# Mutating a minibinder against a bacterial DUF1937 domain-containing protein

Target sequence: MKIYLACPYSHKDYSVCEYRVDIADKIAGILMKAGHVVFSPLSHSHPISKVLKGVSHLDHNFWLAQDLPILVEWADKMIIVCAPGWTESFGIHIEKVNADEFGIPVEHLYWNKIEEMLKENG

Starting binder, 76 residues: MKYKKIVIKKNGDLYILLVLIDEKFDRIYVQYIRKKNGKKELLDSFISNLEDYANYSVEEIIKLAKEDFLKFLDSQ

The two are predicted to dock like this:
Amino acid sequence: MKIYLACPYSHKDYSVCEYRVDIADKIAGILMKAGHVVFSPLSHSHPISKVLKGVSHLDHNFWLAQDLPILVEWADKMIIVCAPGWTESFGIHIEKVNADEFGIPVEHLYWNKIEEMLKENG
Amino acid sequence: MKYKKIVIKKNGDLYILLVLIDEKFDRIYVQYIRKKNGKKELLDSFISNLEDYANYSVEEIIKLAKEDFLKFLDSQ
């Protein structure tokens, strides 16, 4: 399947942002090994944000402009990585609005399952 | 949360404005969609801070978004 892997990112503490990227990277890798084609916005955008001048890593307008076309034009489904704080993510909120508007199925990967997956593959 | 969808027909295509006013996140989200031959295309989207519109009613915010949408459509 072509999977868009949504994960919370933005936090006042940069180490939390990096922790969230690490979770996204690991889950994306597990899904790739299972035979899926995966786009992880955090895995794509985070290394670019570290070298890109003049754009904040928290600039939702800039980063979502890259991500949303991939969600609505390419993905077969969206999987939400329900890491702690995911319900407070505006990025995920906008991704869910777009998935609904464009008819992209949404699956929630809840934290207990994430922990199992990480333990079994880590 | 306030949600408004406005549809305009232009040159045989349908154009959709979505305005979402989200008080929980203190944000406004706007998107422009073209529907052509049964297929939707996301033309553009914007996030704004709701606090920048503190002196505006919900109705005024939607009116401003519609005016911007009409200008965008005229440039197509």

The site on the DUF1937 protein was mostly helical. In the starting complex, the binder laid its strands across a hydrophobic patch formed by target F90, I94 and V97, with H60, N61 and H93 nearby. Binder Y29 and Q31 hydrogen-bonded to target N98, while binder K5 and K40 formed salt bridges with target E101.

All complexes described here were modeled, and the outcomes are predictions drawn from them rather than measurements. In each round, a script mutated the working design, meaning the best so far, and the variant was compared with it.

## Round 1: S48V

Binder S48, on strand 4, had no consistent contact with the target. With valine there, the design ranked about the same, so serine stayed. Valine did not engage the target either, and a new contact between binder L42 and target V72 brought no evident benefit.

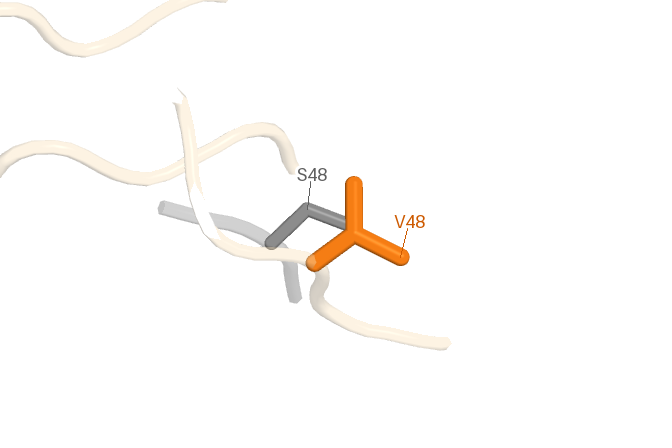
S48V is shown with no target residue near enough to draw; close-ups color the old side chain gray, the new one orange and target residues blue. Here and below, any dashes link polar atoms that lie close in one sampled model; the text counts only contacts that most of the models share.

## Round 2: K40I + S45I

On strand 4, binder K40 bonded to both the carboxylate and the backbone of target E101 and leaned on F102, while binder S45 grazed target N61 and L68. The double mutant was about level by the score and was not kept.

I40 met target V72 and F102, and I45 settled against target N61, L64 and A65. This added packing may have offset the loss of the lysine's bonds and of hydrogen bonds from binder Y29 and I47.

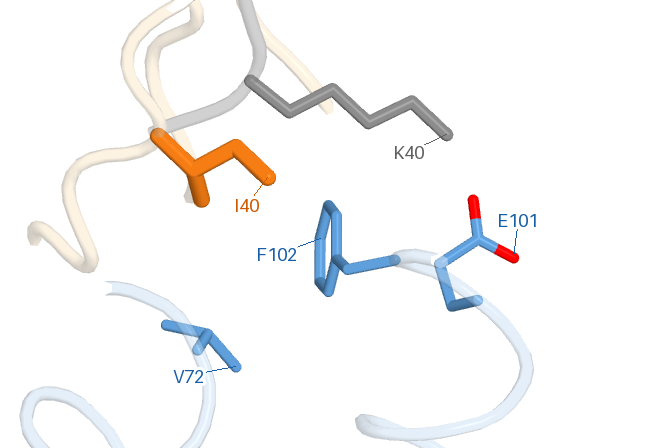
K40I is shown with target V72, E101 and F102.

## Round 3: K40L

The same lysine, bonded to target E101 and resting on F102, became leucine with no accompanying mutation. This variant ranked worse, and K40 remained. Leucine preserved only the F102 contact, suggesting that hydrocarbon alone could not replace a charge paired with glutamate.

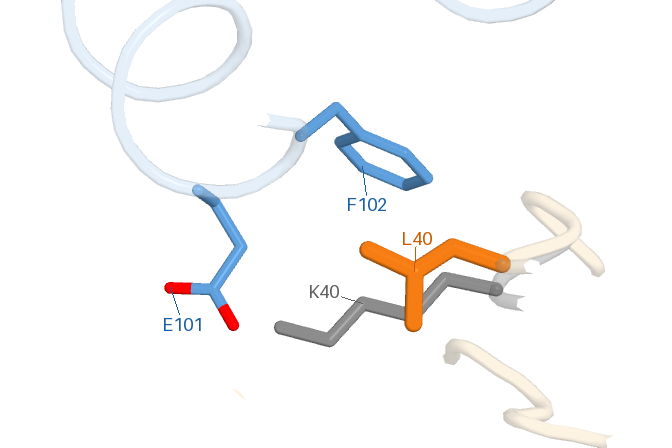
K40L is shown with target E101 and F102.

## Round 4: L42N

Binder L42, on strand 4, lay against target L68. Asparagine here was predicted to bind better, and the variant became the working design.

N42 only brushed target F102, but contacts changed elsewhere. Binder M1, Y3 and L18 reached target F90, V97 and E101, respectively. Binder D22 lost its hydrogen bond to target H93, and binder F25 left target E88 and S89. The benefit probably came from this redistribution more than from the asparagine's own contact.

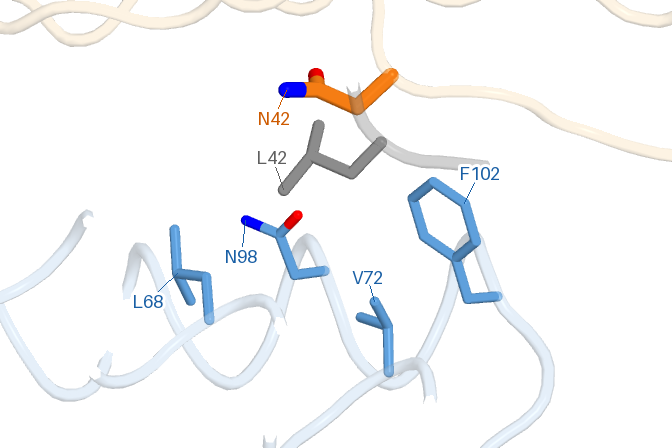
L42N is shown with target L68, V72, N98 and F102.

## Round 5: L18N

On strand 2, binder L18 now pressed against target E101. Its replacement by asparagine was computed to be favorable and was carried forward. N18 hydrogen-bonded to E101 and touched target V97, while binder I16 and I33 also closed on E101. An amide able to donate a hydrogen bond likely suited the carboxylate better than leucine had.

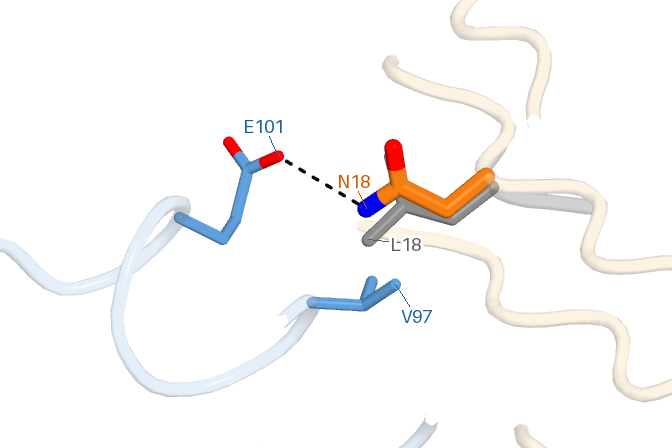
L18N is shown with target V97 and E101.

## Round 6: S45Y + I47F

Both mutations put aromatic rings on strand 4. Binder S45 had no stable partner, whereas I47 contacted target H60, N61, F90 and I94 and hydrogen-bonded to N61 through its backbone. The pair was inferior by the score and was dropped.

Y45 merely skimmed target N61, L64, A65 and L68. F47 added target L64 but lacked the backbone bond, and binder R27 gained a hydrogen bond to target H60. The rings may have been too bulky for the strand to seat well, though neither was tested alone.

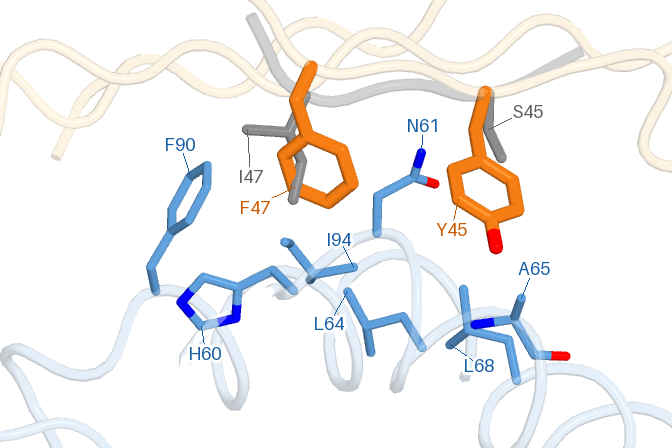
S45Y + I47F is shown with target H60, N61, L64, A65, L68, F90 and I94.

## Round 7: N18T

Threonine replaced binder N18, which touched target V97 and hydrogen-bonded to E101. The design ranked worse, so asparagine was retained. T18 made only glancing contact with either residue. Polarity was apparently not enough, and the shorter, branched side chain probably could not place its hydroxyl within bonding reach.

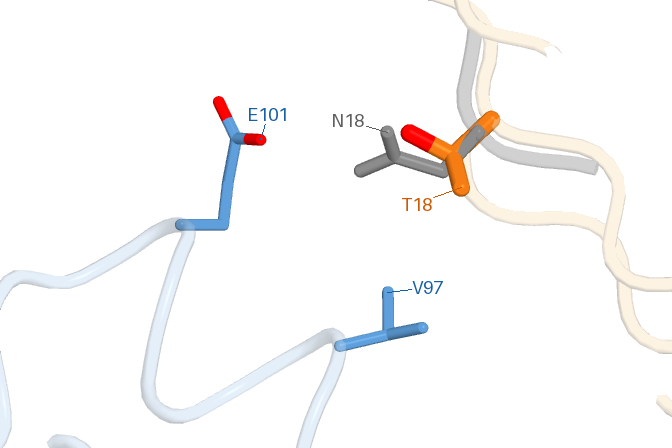
N18T is shown with target V97 and E101.

## Round 8: M1G

The binder's N-terminal M1 lay over target F90 and H93. Cutting it back to glycine was computed to be unfavorable, and methionine stayed.

G1 had no lasting contact, and binder Y3 and N18 both came away from target V97. Binder D22, K24 and F25 picked up contacts with target H93, T87 and E88, respectively, without making up the difference. The methionine seemed to help hold the start of the chain on the hydrophobic patch.

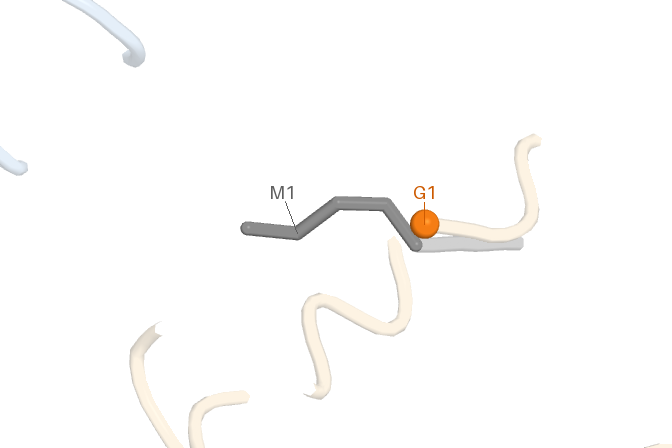
M1G is shown with the old binder laid onto the new pose and no target residue near enough to draw.

## Round 9: R27Y + Y29L

On strand 3, binder R27 rested on target F90, while Y29 covered target F90 and I94 and hydrogen-bonded to N98. Mutating both gave a design predicted to bind far worse, which was discarded.

Y27 contacted target F90 and I94 and bonded to H93, but L29 scarcely reached the target. The binder shifted, and its M1 and Y3 lost their contacts. Removing Y29 was a plausible cause, although this round could not separate the mutations.

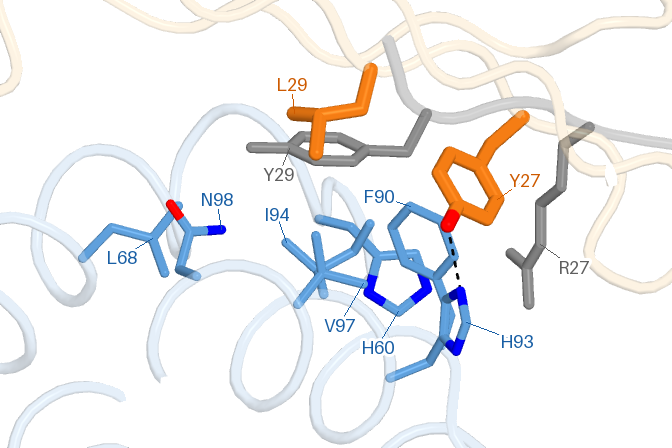
R27Y + Y29L is shown with target H60, L68, F90, H93, I94, V97 and N98.

## Round 10: R27L + I47V

Binder R27 and I47 both touched target F90, with I47 also meeting target H60, N61 and I94. The smaller pair was superior by the score and entered the working design.

L27 stayed on F90, and V47 kept H60, F90 and the backbone bond to N61. No new contact explained the gain. Leucine may have covered the aromatic ring without the cost of partly burying a charge, but the credit belonged to the mutations jointly.

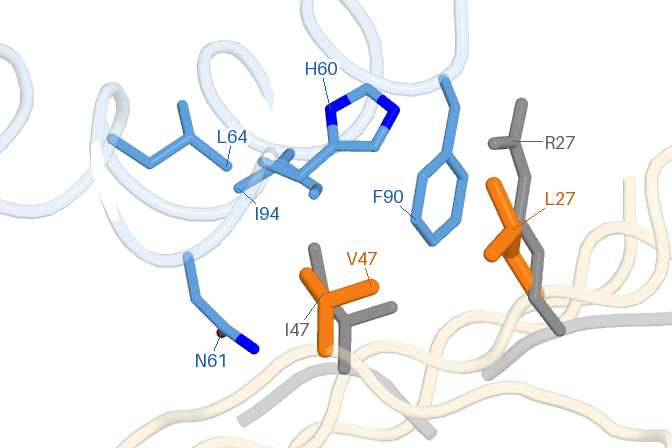
R27L + I47V is shown with target H60, N61, L64, F90 and I94.

## Round 11: K5R

Binder K5, on strand 1, formed a salt bridge with target E101. Arginine left the ranking essentially unchanged and was not adopted. It made the same bridge, so either positive side chain appeared adequate.

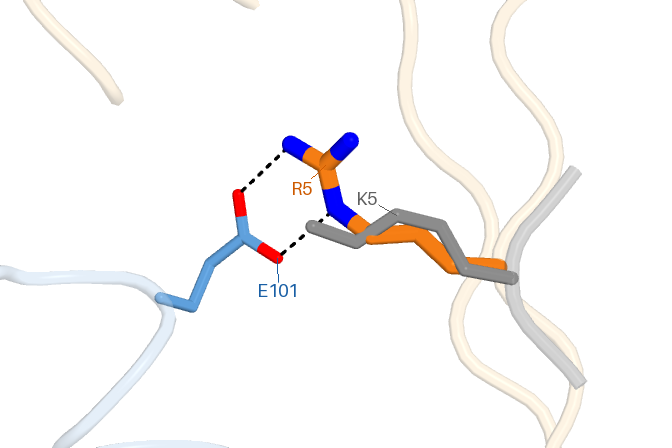
K5R is shown with target E101.

## Round 12: N42L

Binder N42, in light contact with target F102, reverted to leucine. The reversion ranked worse, leaving asparagine in place.

L42 sat against target L68 and F102, but the binder moved. Its D22 and F25 regained contacts around target H93 and E88, while its M1 and Y3 disengaged. This mirrored round 4 and suggested that leucine's local packing came at the expense of a better overall placement.

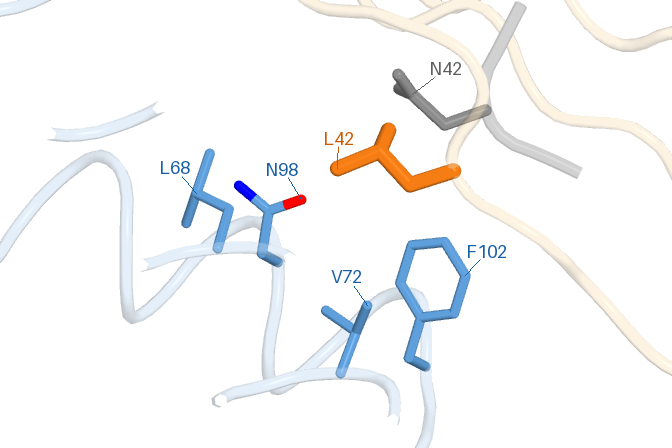
N42L is shown with target L68, V72, N98 and F102.

## Round 13: I33V

On strand 3, binder I33 lay against target E101 and F102. Shortening it to valine was computed to be roughly neutral, and isoleucine stayed. V33 reached both residues, so the extra carbon seemed to contribute little.

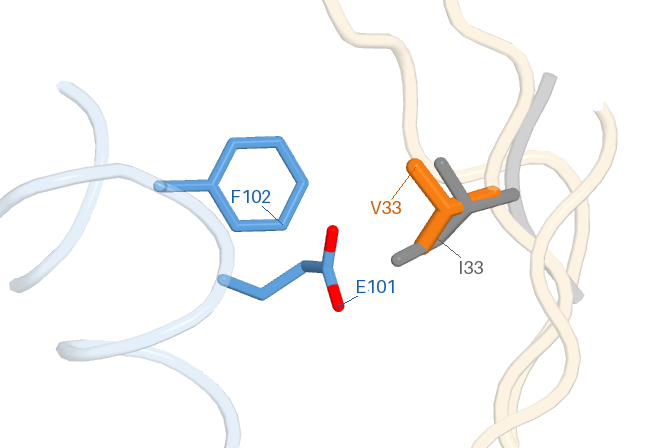
I33V is shown with target E101 and F102.

## Round 14: E41T

Binder E41, on strand 4, had no regular partner on the target. The threonine variant ranked alongside the working design and was set aside. T41 also stayed clear of the interface, which probably explained the tolerance.

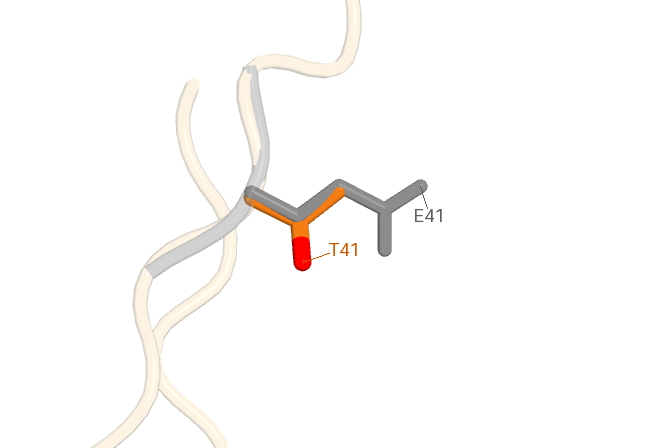
E41T is shown with no target residue near enough to draw.

## Round 15: Y29N

Asparagine replaced binder Y29, which spanned target F90 and I94 and hydrogen-bonded to N98. The result was far inferior by the score, and tyrosine was kept. The variant could not be placed reliably on the target, so its contacts could not be interpreted. Presumably asparagine lacked both the ring's broad surface and the reach of its hydroxyl.

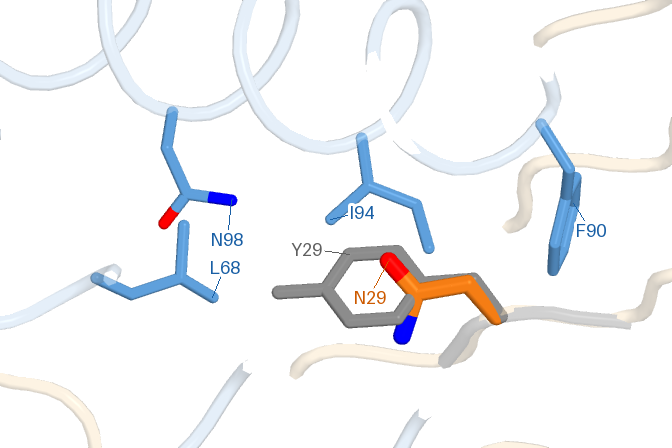
Y29N is shown with the variant laid onto the earlier design's pose, beside target L68, F90, I94 and N98.

## Round 16: L27F

Binder L27 rested on target F90. With phenylalanine there, the design was predicted to bind worse, so leucine remained. F27 kept F90 and added target H60, so the contacts alone did not explain the decline. The larger, stiffer ring may have fitted less comfortably.

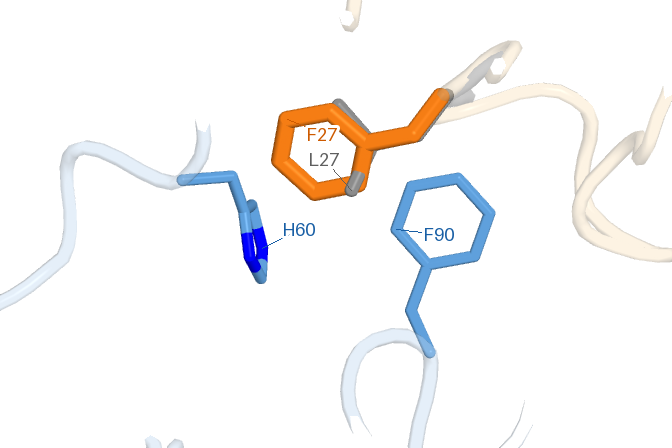
L27F is shown with target H60 and F90.

## Round 17: K24Q

From a binder loop, K24 formed a salt bridge with target E88. Glutamine made no appreciable difference to the ranking and was not carried forward. Q24 only grazed E88, suggesting that this bridge was worth little, as is common for charge pairs exposed to water.

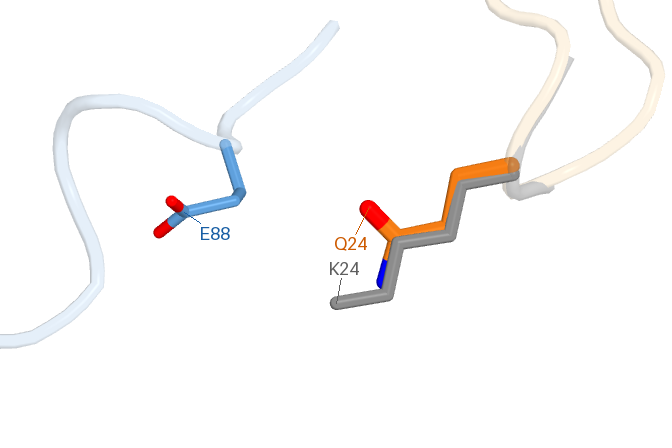
K24Q is shown with target E88.

## Round 18: Q31I

Binder Q31, on strand 3, hydrogen-bonded to target N98. The isoleucine variant ranked far worse and was rejected. I31 made only marginal contact with target V97, N98 and F102, and binder I16 lost touch with target E101. The likely cost was placing hydrocarbon beside the N98 amide while taking away one of its bonding partners.

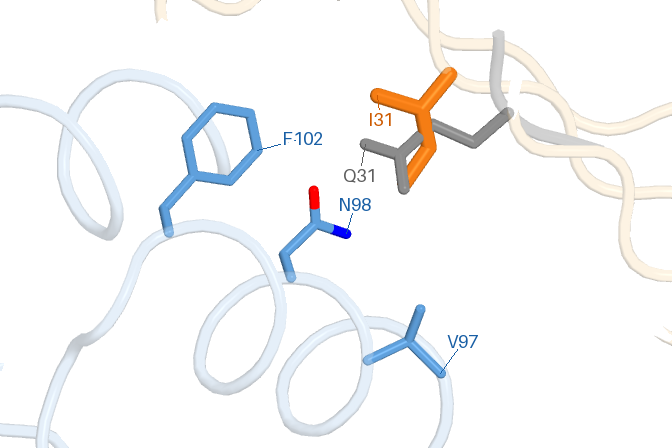
Q31I is shown with target V97, N98 and F102.

## Round 19: D22Y

On strand 2, binder D22 lay against target F90. Tyrosine here was computed to be unfavorable, and aspartate stayed.

Y22 spread over target F90, H93 and I94, and binder L20 and F25 gained contacts too, but binder M1 and Y3 lost theirs. The ring probably displaced the methionine by competing for the same surface.

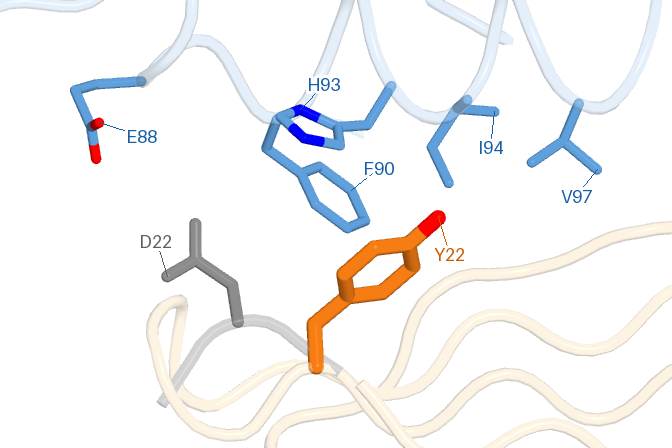
D22Y is shown with target E88, F90, H93, I94 and V97.

## The final design: L18N + R27L + L42N + I47V

The best design combined the mutations from rounds 4, 5 and 10. It ranked far better than the starting binder, and its interface was predicted with confidence.

Final sequence: MKYKKIVIKKNGDLYILNVLIDEKFDLIYVQYIRKKNGKKENLDSFVSNLEDYANYSVEEIIKLAKEDFLKFLDSQ

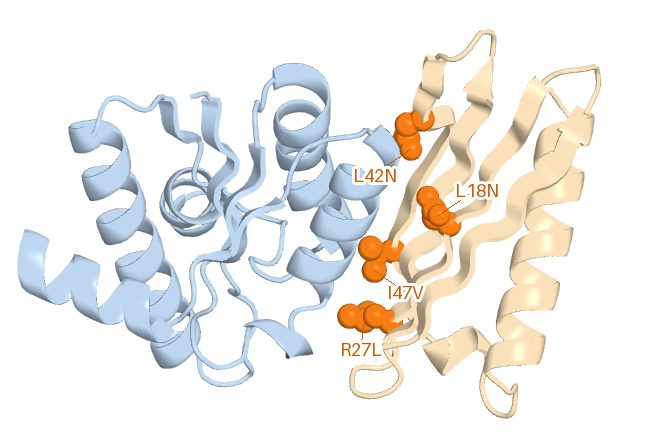
The whole final complex is shown with the target in pale blue, the binder in pale orange and the side chains that differ from the start as orange spheres.

## What this target wants from a binder

The predictions most strongly favored keeping the partners of target N98. These were binder Q31 and Y29, whose ring also covered target F90 and I94. Every variant lacking either ranked far worse.

Around target E101, they favored positive charge and a well-placed hydrogen-bond donor: lysine or arginine at binder position 5, asparagine at 18 and lysine at 40. Losing K40 broke even only in K40I + S45I. Beside target E101 and F102, either isoleucine or valine served at binder position 33.

Over the patch around target F90, the preferred design surrounded binder Y29 with aliphatic side chains, namely M1, L20 and the jointly introduced L27 and V47, with the V47 backbone bonded to target N61. Variants that added aromatic rings at binder positions 22, 27, or 45 and 47 all ranked worse despite making new contacts, although some carried more than one mutation.

Finally, the predictions favored asparagine over leucine at binder position 42, apparently because it let binder M1 and Y3 settle onto target F90, H93 and V97. Substitutions at binder positions 24, 41 and 48 mattered little. The changes to avoid, by these predictions, were removing the polar partners of target N98 and E101, crowding target F90 with extra rings, and gaining local packing at the cost of the binder's N-terminal contacts.